# Reading mutations in a nanobody against glutamine amidotransferase

The target, glutamine amidotransferase from Alphaproteobacteria (possibly a single domain): MFTLTISDKPIAITNADEEEARELLMSEDFKEDLKYLESEGAPIWDGFATLNVRPATEEEKAEFEGADFDDEEDEDDDEEDGPYIMFLVDVTDPDEADED

The starting nanobody, numbered sequentially like the target: QVQLVESGGGLVQPGGSLRLSCAASGFYAKYGYGGRMGWFRQAPGQGLEAVAAIRLLPRQTYYADSVKGRFTISRDNSKNTLYLQMNSLRAEDTAVYYCAASQYFDHDPFEYYDYWGQGTLVTVSS

Computed backbone of the complex, before any changes:
Amino acid sequence: MFTLTISDKPIAITNADEEEARELLMSEDFKEDLKYLESEGAPIWDGFATLNVRPATEEEKAEFEGADFDDEEDEDDDEEDGPYIMFLVDVTDPDEADED
Amino acid sequence: QVQLVESGGGLVQPGGSLRLSCAASGFYAKYGYGGRMGWFRQAPGQGLEAVAAIRLLPRQTYYADSVKGRFTISRDNSKNTLYLQMNSLRAEDTAVYYCAASQYFDHDPFEYYDYWGQGTLVTVSS
Repeated sequence: MFTLTISDKPIAITNADEEEARELLMSEDFKEDLKYLESEGAPIWDGFATLNVRPATEEEKAEFEGADFDDEEDEDDDEEDGPYIMFLVDVTDPDEADED
Repeated sequence: QVQLVESGGGLVQPGGSLRLSCAASGFYAKYGYGGRMGWFRQAPGQGLEAVAAIRLLPRQTYYADSVKGRFTISRDNSKNTLYLQMNSLRAEDTAVYYCAASQYFDHDPFEYYDYWGQGTLVTVSS
């Protein structure tokens, strides 16, 4: 499992292998979404802070494995599936936060 | 764990409207990226056809060309309930409509759906 950090803060984790994790978490589409989506009232990424992909820690793996995914899938299907990507921070979509 | 329950199908005249609903339970989108819901349909003797999809985070909508301008996909922000508003219905819209969901990321919003409802029949006929 691999974790994306922004300025050493863990932001997202994936069960993809290293090569695929870097392609997905460092993709332009994902970066645009990080600039659009918010956490604690600000964009997750300011467009300038250092992005890094590293092996997940045991704590981050435990958080991923404790998430409410349907995990009845066959064990031999783990790699062929599209990757799960989970945020390690609270995430808000600004379009859905407009309630007033 | 994930359950999808469709409703709202029925018989309607050409040019009429229907609204389909899909209640989702156990679908965990709060922390997931790449999560999607969608509507697919299958006419008698035909293959499965994509109709519309919505990415949940960030929210984005996608439509098959055959339904653009006539159908609208939406989601209730509070309830994991997916809707399909179908206007200006035509005979060729007759099909069983399936709600589907995925927690996997894919750059194609219509690919790799893992969870499927039972389907609801829409018949467009005079």

All structures and binding outcomes here are computed predictions, untested by experiment.

## G32L

Q: Binder Gly32, in CDR1, only grazes target Ile85. Does G32L damage binding?

A: It doesn't; predicted binding improves. Leucine rests against target Phe69 and Met86, probably covering hydrophobic surface that glycine leaves bare, although binder Tyr104 loses a hydrogen bond to target Tyr84. This mutant becomes the reference, the design on which mutations are made and judged.

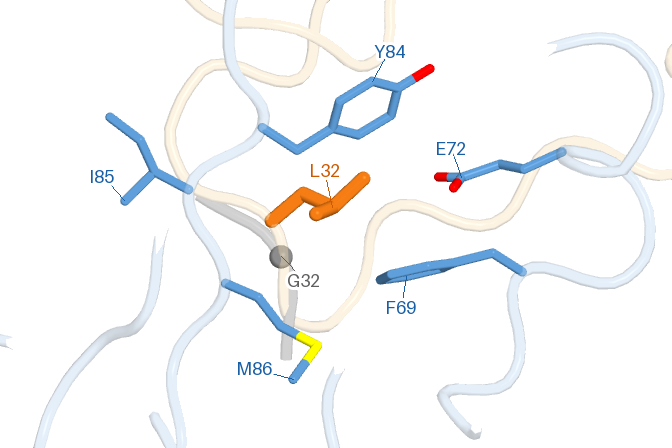
G32L, with the old residue gray, the new one orange and target residues blue, including Phe69, Ile85 and Met86. Only one of the repeated predictions is pictured each time, with dashes for its possible hydrogen bonds; the discussion ignores those that don't recur across predictions.

## P58T

Q: Binder Pro58, in CDR2, sits against target Asp33, Tyr36 and Leu37. Is P58T positive, negative or null for affinity?

A: Strongly negative, by prediction. The mutant cannot be placed reliably on the target. Proline's rigid ring may both shape CDR2 and fit the end of the target helix.

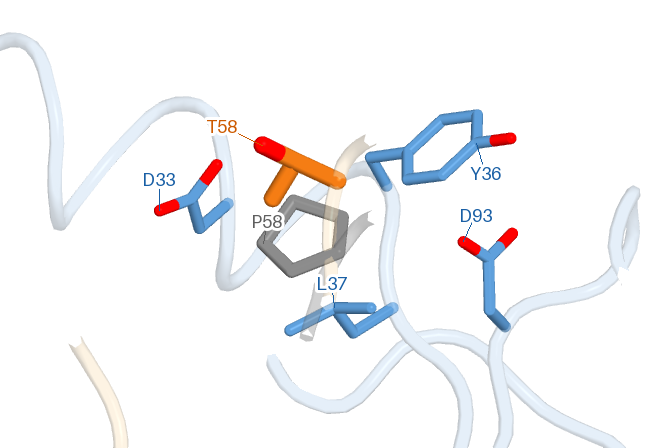
P58T beside target Asp33, Tyr36 and Leu37.

## L57D

Q: Binder Leu57, also in CDR2, nestles among target Leu37, Phe87 and Val91. Is L57D predicted to be the better binder?

A: No, it is predicted far worse, with no dependable binding arrangement. Burying a carboxylate among three hydrophobic side chains is probably too costly.

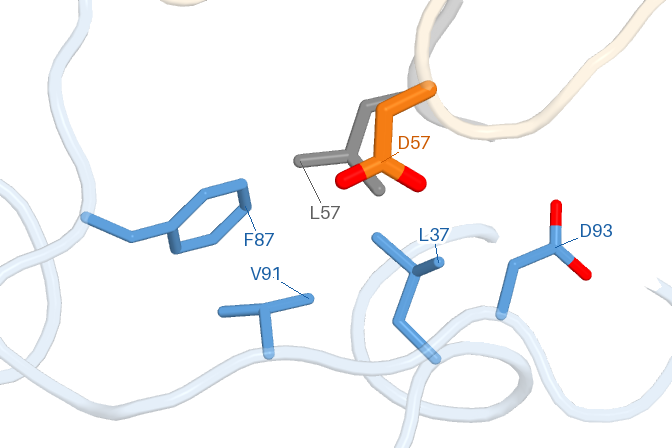
L57D laid onto the reference pose, near target Leu37, Phe87 and Val91.

## Y28R

Q: Binder Tyr28, in CDR1, lightly brushes target Asp68 and Phe69. Is it true that Y28R binds more poorly than the reference?

A: Yes, predicted binding is weaker. Arginine only skims target Ala67 and Asp68 and forms no salt bridge, so a nearby acid guarantees no pairing. Such faint contacts leave the loss unexplained.

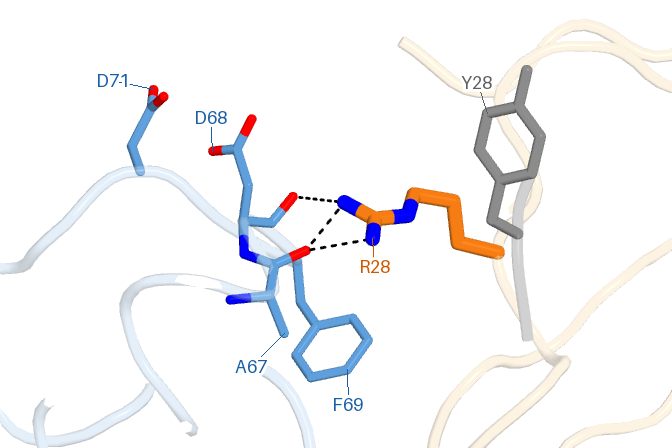
Y28R near target Ala67, Asp68 and Phe69.

## Y33H

Q: Binder Tyr33, in CDR1, lies against target Phe30, Asp33, Ile85 and Phe87. It hydrogen-bonds to that aspartate and pairs backbones with Ile85. If the reference acquires Y33H, which way does binding move?

A: Sharply downward, in the prediction, and no trustworthy pose emerges. The smaller, more polar histidine probably neither fills the site nor reaches the aspartate.

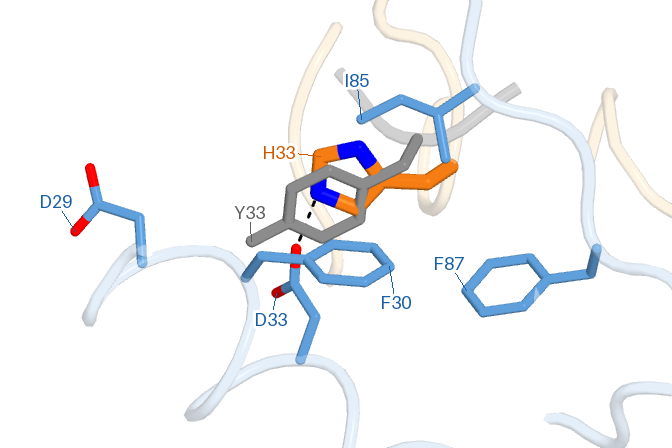
Y33H among target Phe30, Asp33, Ile85 and Phe87.

## H107R

Q: Binder His107, in CDR3, makes glancing contact with target Leu24. Does H107R damage binding?

A: It doesn't; modelled binding is stable. Arginine finds no lasting partner, suggesting a peripheral position. The reference keeps histidine.

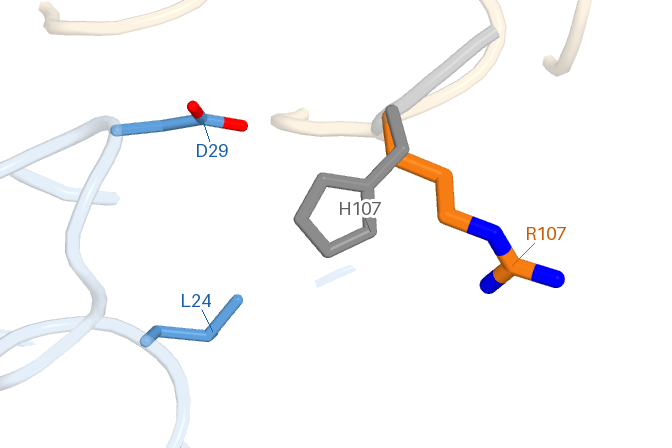
H107R near target Leu24 and Asp29.

## Y104R

Q: Binder Tyr104, in CDR3, lies along a target loop at Asp81, Gly82 and Tyr84. Would you rate Y104R positive, negative or null for affinity?

A: Positive, by prediction. Arginine keeps those neighbours and adds a salt bridge to Asp81. Either the complementary charge or the removal of a bulky ring could be helping. The reference now carries G32L+Y104R.

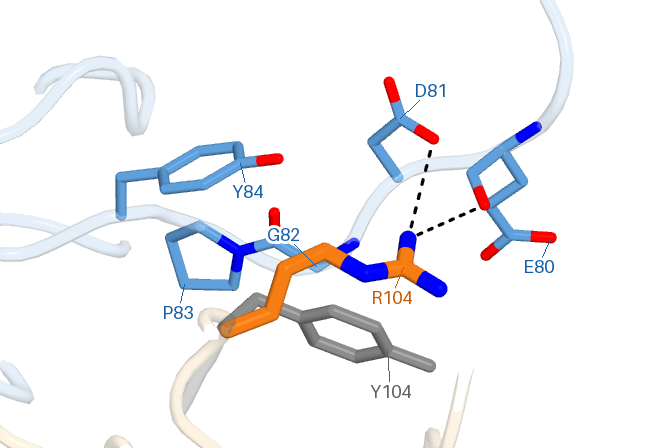
Y104R beside target Asp81, Gly82 and Tyr84.

## F105Y

Q: Binder Phe105, in CDR3, presses against target Leu24 and Ile85 and shares a backbone hydrogen bond with target Pro83. Is F105Y predicted to bind better?

A: No, it is predicted comparable. Tyrosine makes the same contacts, so the shared ring seems to do the work. Phenylalanine stays.

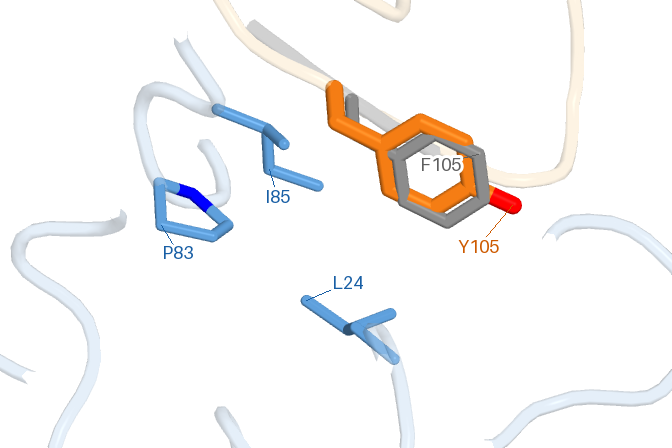
F105Y with target Leu24, Pro83 and Ile85.

## G35A

Q: Binder Gly35, in CDR1, has no persistent contact with the target. A colleague thinks G35A binds more poorly. Do you agree?

A: No, it is predicted to bind more strongly. Alanine also lacks a stable target contact, though binder Gln103 gains a hydrogen bond to the backbone of target Phe69. Alanine may stiffen the loop, but the contacts alone do not settle the cause. G35A joins the reference.

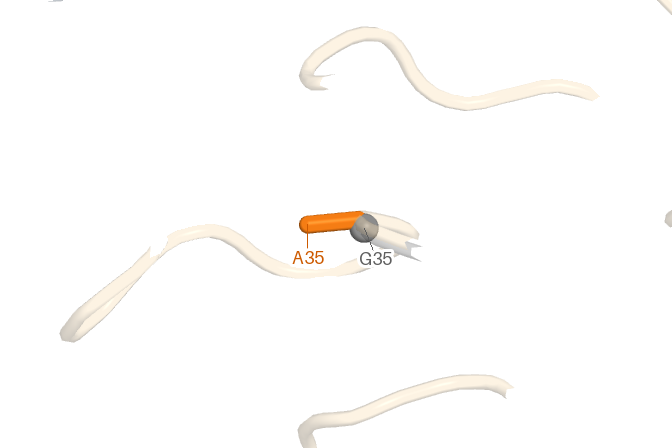
G35A, with no target residue close enough to draw.

## Y31G

Q: Binder Tyr31, in CDR1, pairs backbones with target Phe87, and both touches and hydrogen-bonds to target Asp90. Where would Y31G move binding?

A: Probably nowhere; the prediction stays flat. The Asp90 contacts vanish while the backbone bond survives, suggesting that this side chain is dispensable. The reference retains tyrosine.

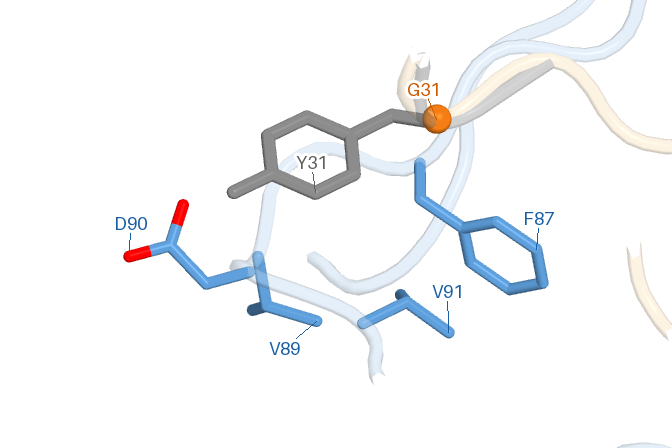
Y31G near target Phe87 and Asp90.

## R104W

Q: Binder Arg104 lines the target loop from Asp81 to Tyr84, forming its salt bridge with Asp81. Does R104W damage binding?

A: It does; predicted binding suffers. Tryptophan touches target Asp81, Gly82 and Tyr84 and hydrogen-bonds to Tyr84, but the salt bridge is gone. As with tyrosine, either a large ring or the missing charge could be responsible.

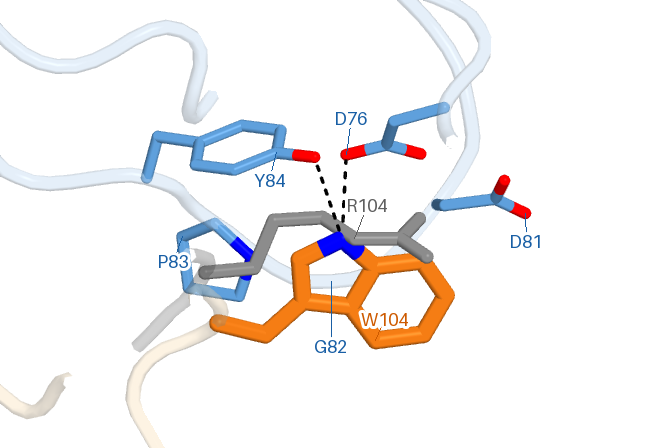
R104W beside target Asp81, Gly82 and Tyr84.

## R104N

Q: Start again from binder Arg104, paired with target Asp81. Is R104N positive, negative or null for affinity?

A: Null, as computed. Asparagine contacts target Gly82 and Tyr84 and hydrogen-bonds to the Gly82 backbone. The salt bridge thus looks replaceable, perhaps by this new bond. Arginine stays.

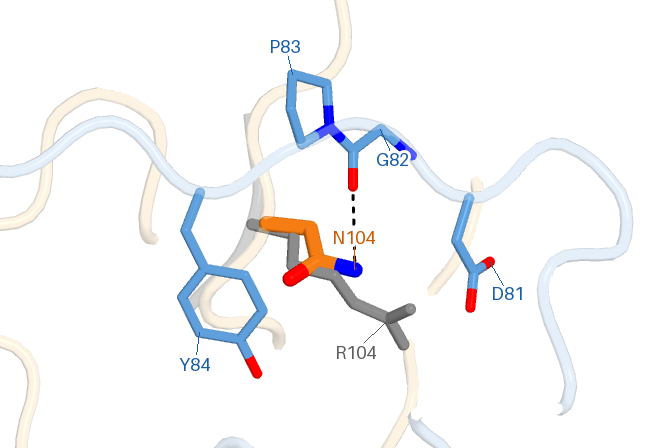
R104N with target Asp81, Gly82 and Tyr84.

## Y33F

Q: Binder Tyr33 sets its ring against target Phe30, Ile85 and Phe87 and its hydroxyl against target Asp33. Is Y33F predicted to be the better binder?

A: No, it is predicted far worse. Phenylalanine preserves the packing and the backbone bond to Ile85 but cannot hydrogen-bond to the aspartate. Binder Gln103 also loses its bond to target Phe69. Together with Y33H, this points to a need for a hydrogen-bond donor with tyrosine's reach.

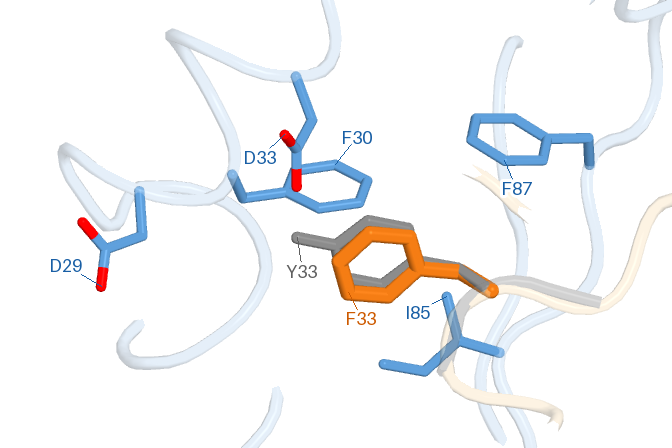
Y33F among target Phe30, Asp33, Ile85 and Phe87.

## F105D

Q: Binder Phe105 covers target Leu24 and Ile85 and pairs backbones with target Pro83. Is it true that F105D binds more poorly than the reference?

A: Yes, predicted binding is much weaker. Aspartate holds no lasting contact and the nanobody shifts, with binder Tyr31 and Gln103 no longer resting on target Asp90 and Phe69, respectively. This hydrophobic patch accepts either aromatic ring but apparently rejects a short, charged group.

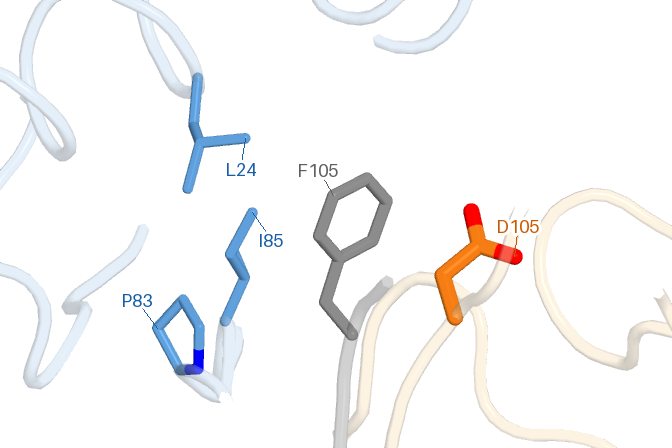
F105D near target Leu24, Pro83 and Ile85.

## R104L

Q: Return to binder Arg104, along target residues Asp81 to Tyr84. If the reference acquires R104L, which way does binding move?

A: Predicted binding stays level, and arginine is kept. Leucine touches only target Gly82 and Tyr84, and binder Gln103 lets go of target Phe69. Since two uncharged residues match arginine, avoiding a large aromatic ring explains this position better than charge does.

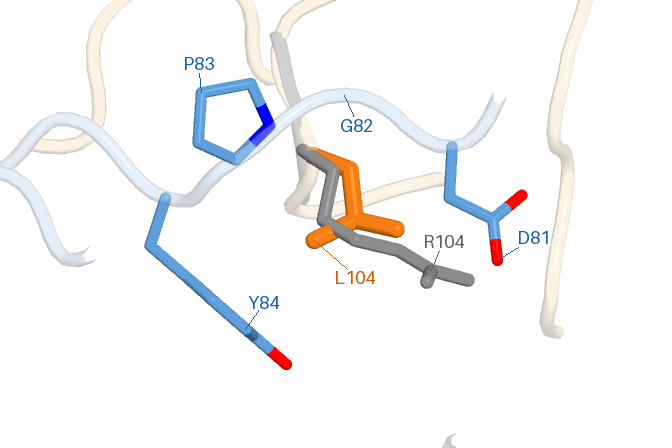
R104L beside target Asp81, Gly82 and Tyr84.

## F105Y with Ala35 present

Q: Binder Phe105 still meets target Leu24, Pro83 and Ile85 now that the reference includes G35A. Does F105Y damage binding in this setting?

A: It doesn't; computed binding holds steady. Tyrosine again reproduces the contacts, and binder Gln103 loses its hydrogen bond to target Phe69 at no evident cost. The hydroxyl seems to add nothing, and phenylalanine stays.

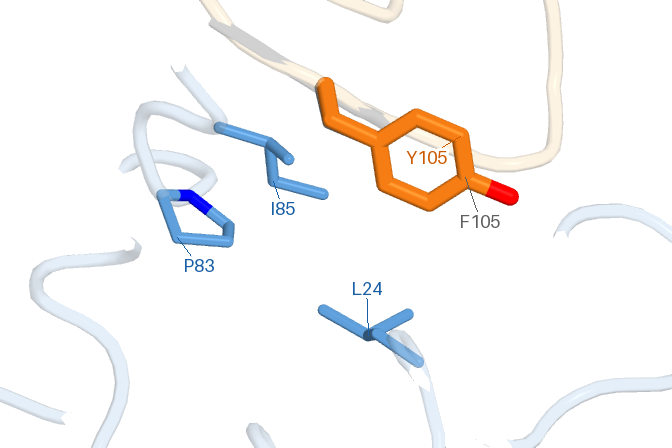
F105Y beside target Leu24, Pro83 and Ile85.

## R59A

Q: Binder Arg59, in CDR2, hydrogen-bonds through its backbone to target Asp93 and lies against target Glu96 in a salt bridge. Is R59A positive, negative or null for affinity?

A: Null, by prediction. Alanine keeps the backbone bond and loses Glu96, while binder Gln103 parts from target Phe69. The salt bridge may be worth little because water competes for both charges. The reference is unchanged.

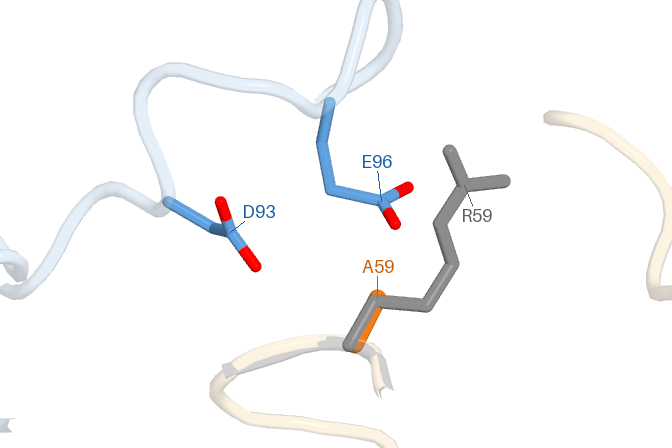
R59A near target Asp93 and Glu96.

## Q103I

Q: Binder Gln103, in CDR3, leans on target Phe69 and Tyr84 and hydrogen-bonds to the Phe69 backbone. Is Q103I predicted to bind better?

A: No, it is predicted worse. Isoleucine touches both residues but lacks the hydrogen bond, and binder Arg104 loses its salt bridge to target Asp81. Other mutants shed both interactions harmlessly, so isoleucine's branched shape may be the problem.

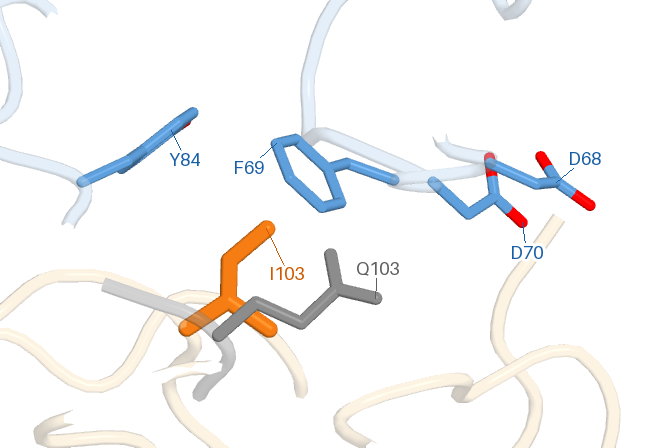
Q103I with target Phe69 and Tyr84.

## What this target wants

The best design overall carries G32L+G35A+Y104R and is predicted to bind far better than the start, with a confidently modelled interface.

Its sequence: QVQLVESGGGLVQPGGSLRLSCAASGFYAKYLYGARMGWFRQAPGQGLEAVAAIRLLPRQTYYADSVKGRFTISRDNSKNTLYLQMNSLRAEDTAVYYCAASQRFDHDPFEYYDYWGQGTLVTVSS

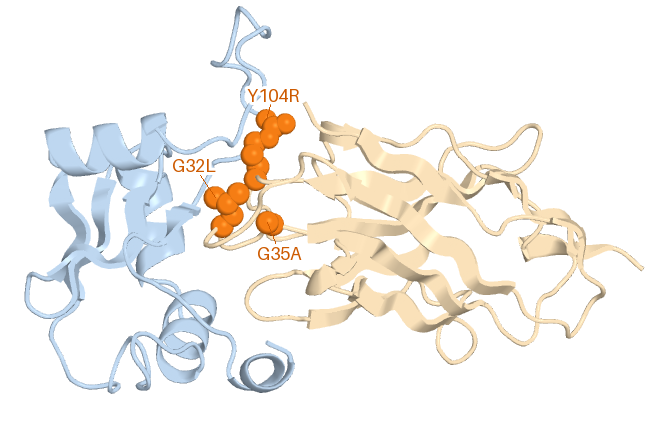
The final complex, with the target pale blue, the binder pale orange and the side chains of G32L+G35A+Y104R as orange spheres.

The predictions favor an interface carried by binder Tyr33, Leu57, Pro58 and Phe105. Position 33 needs both ring and hydroxyl, 57 suits a hydrophobic side chain, 58 prefers proline to threonine, and 105 takes phenylalanine or tyrosine. Around this core, they favor leucine at 32, alanine at 35, glutamine at 103 and tyrosine at 28. Arginine, asparagine and leucine serve comparably at 104, while binder positions 31, 59 and 107 tolerate the replacements tried.

The predictions argue against aspartate facing the hydrophobic patches, large aromatic rings at binder position 104, and even conservative replacements for binder Tyr33. Acidic as this target is, they reward well-fitted packing and a well-placed hydroxyl more consistently than positive charge.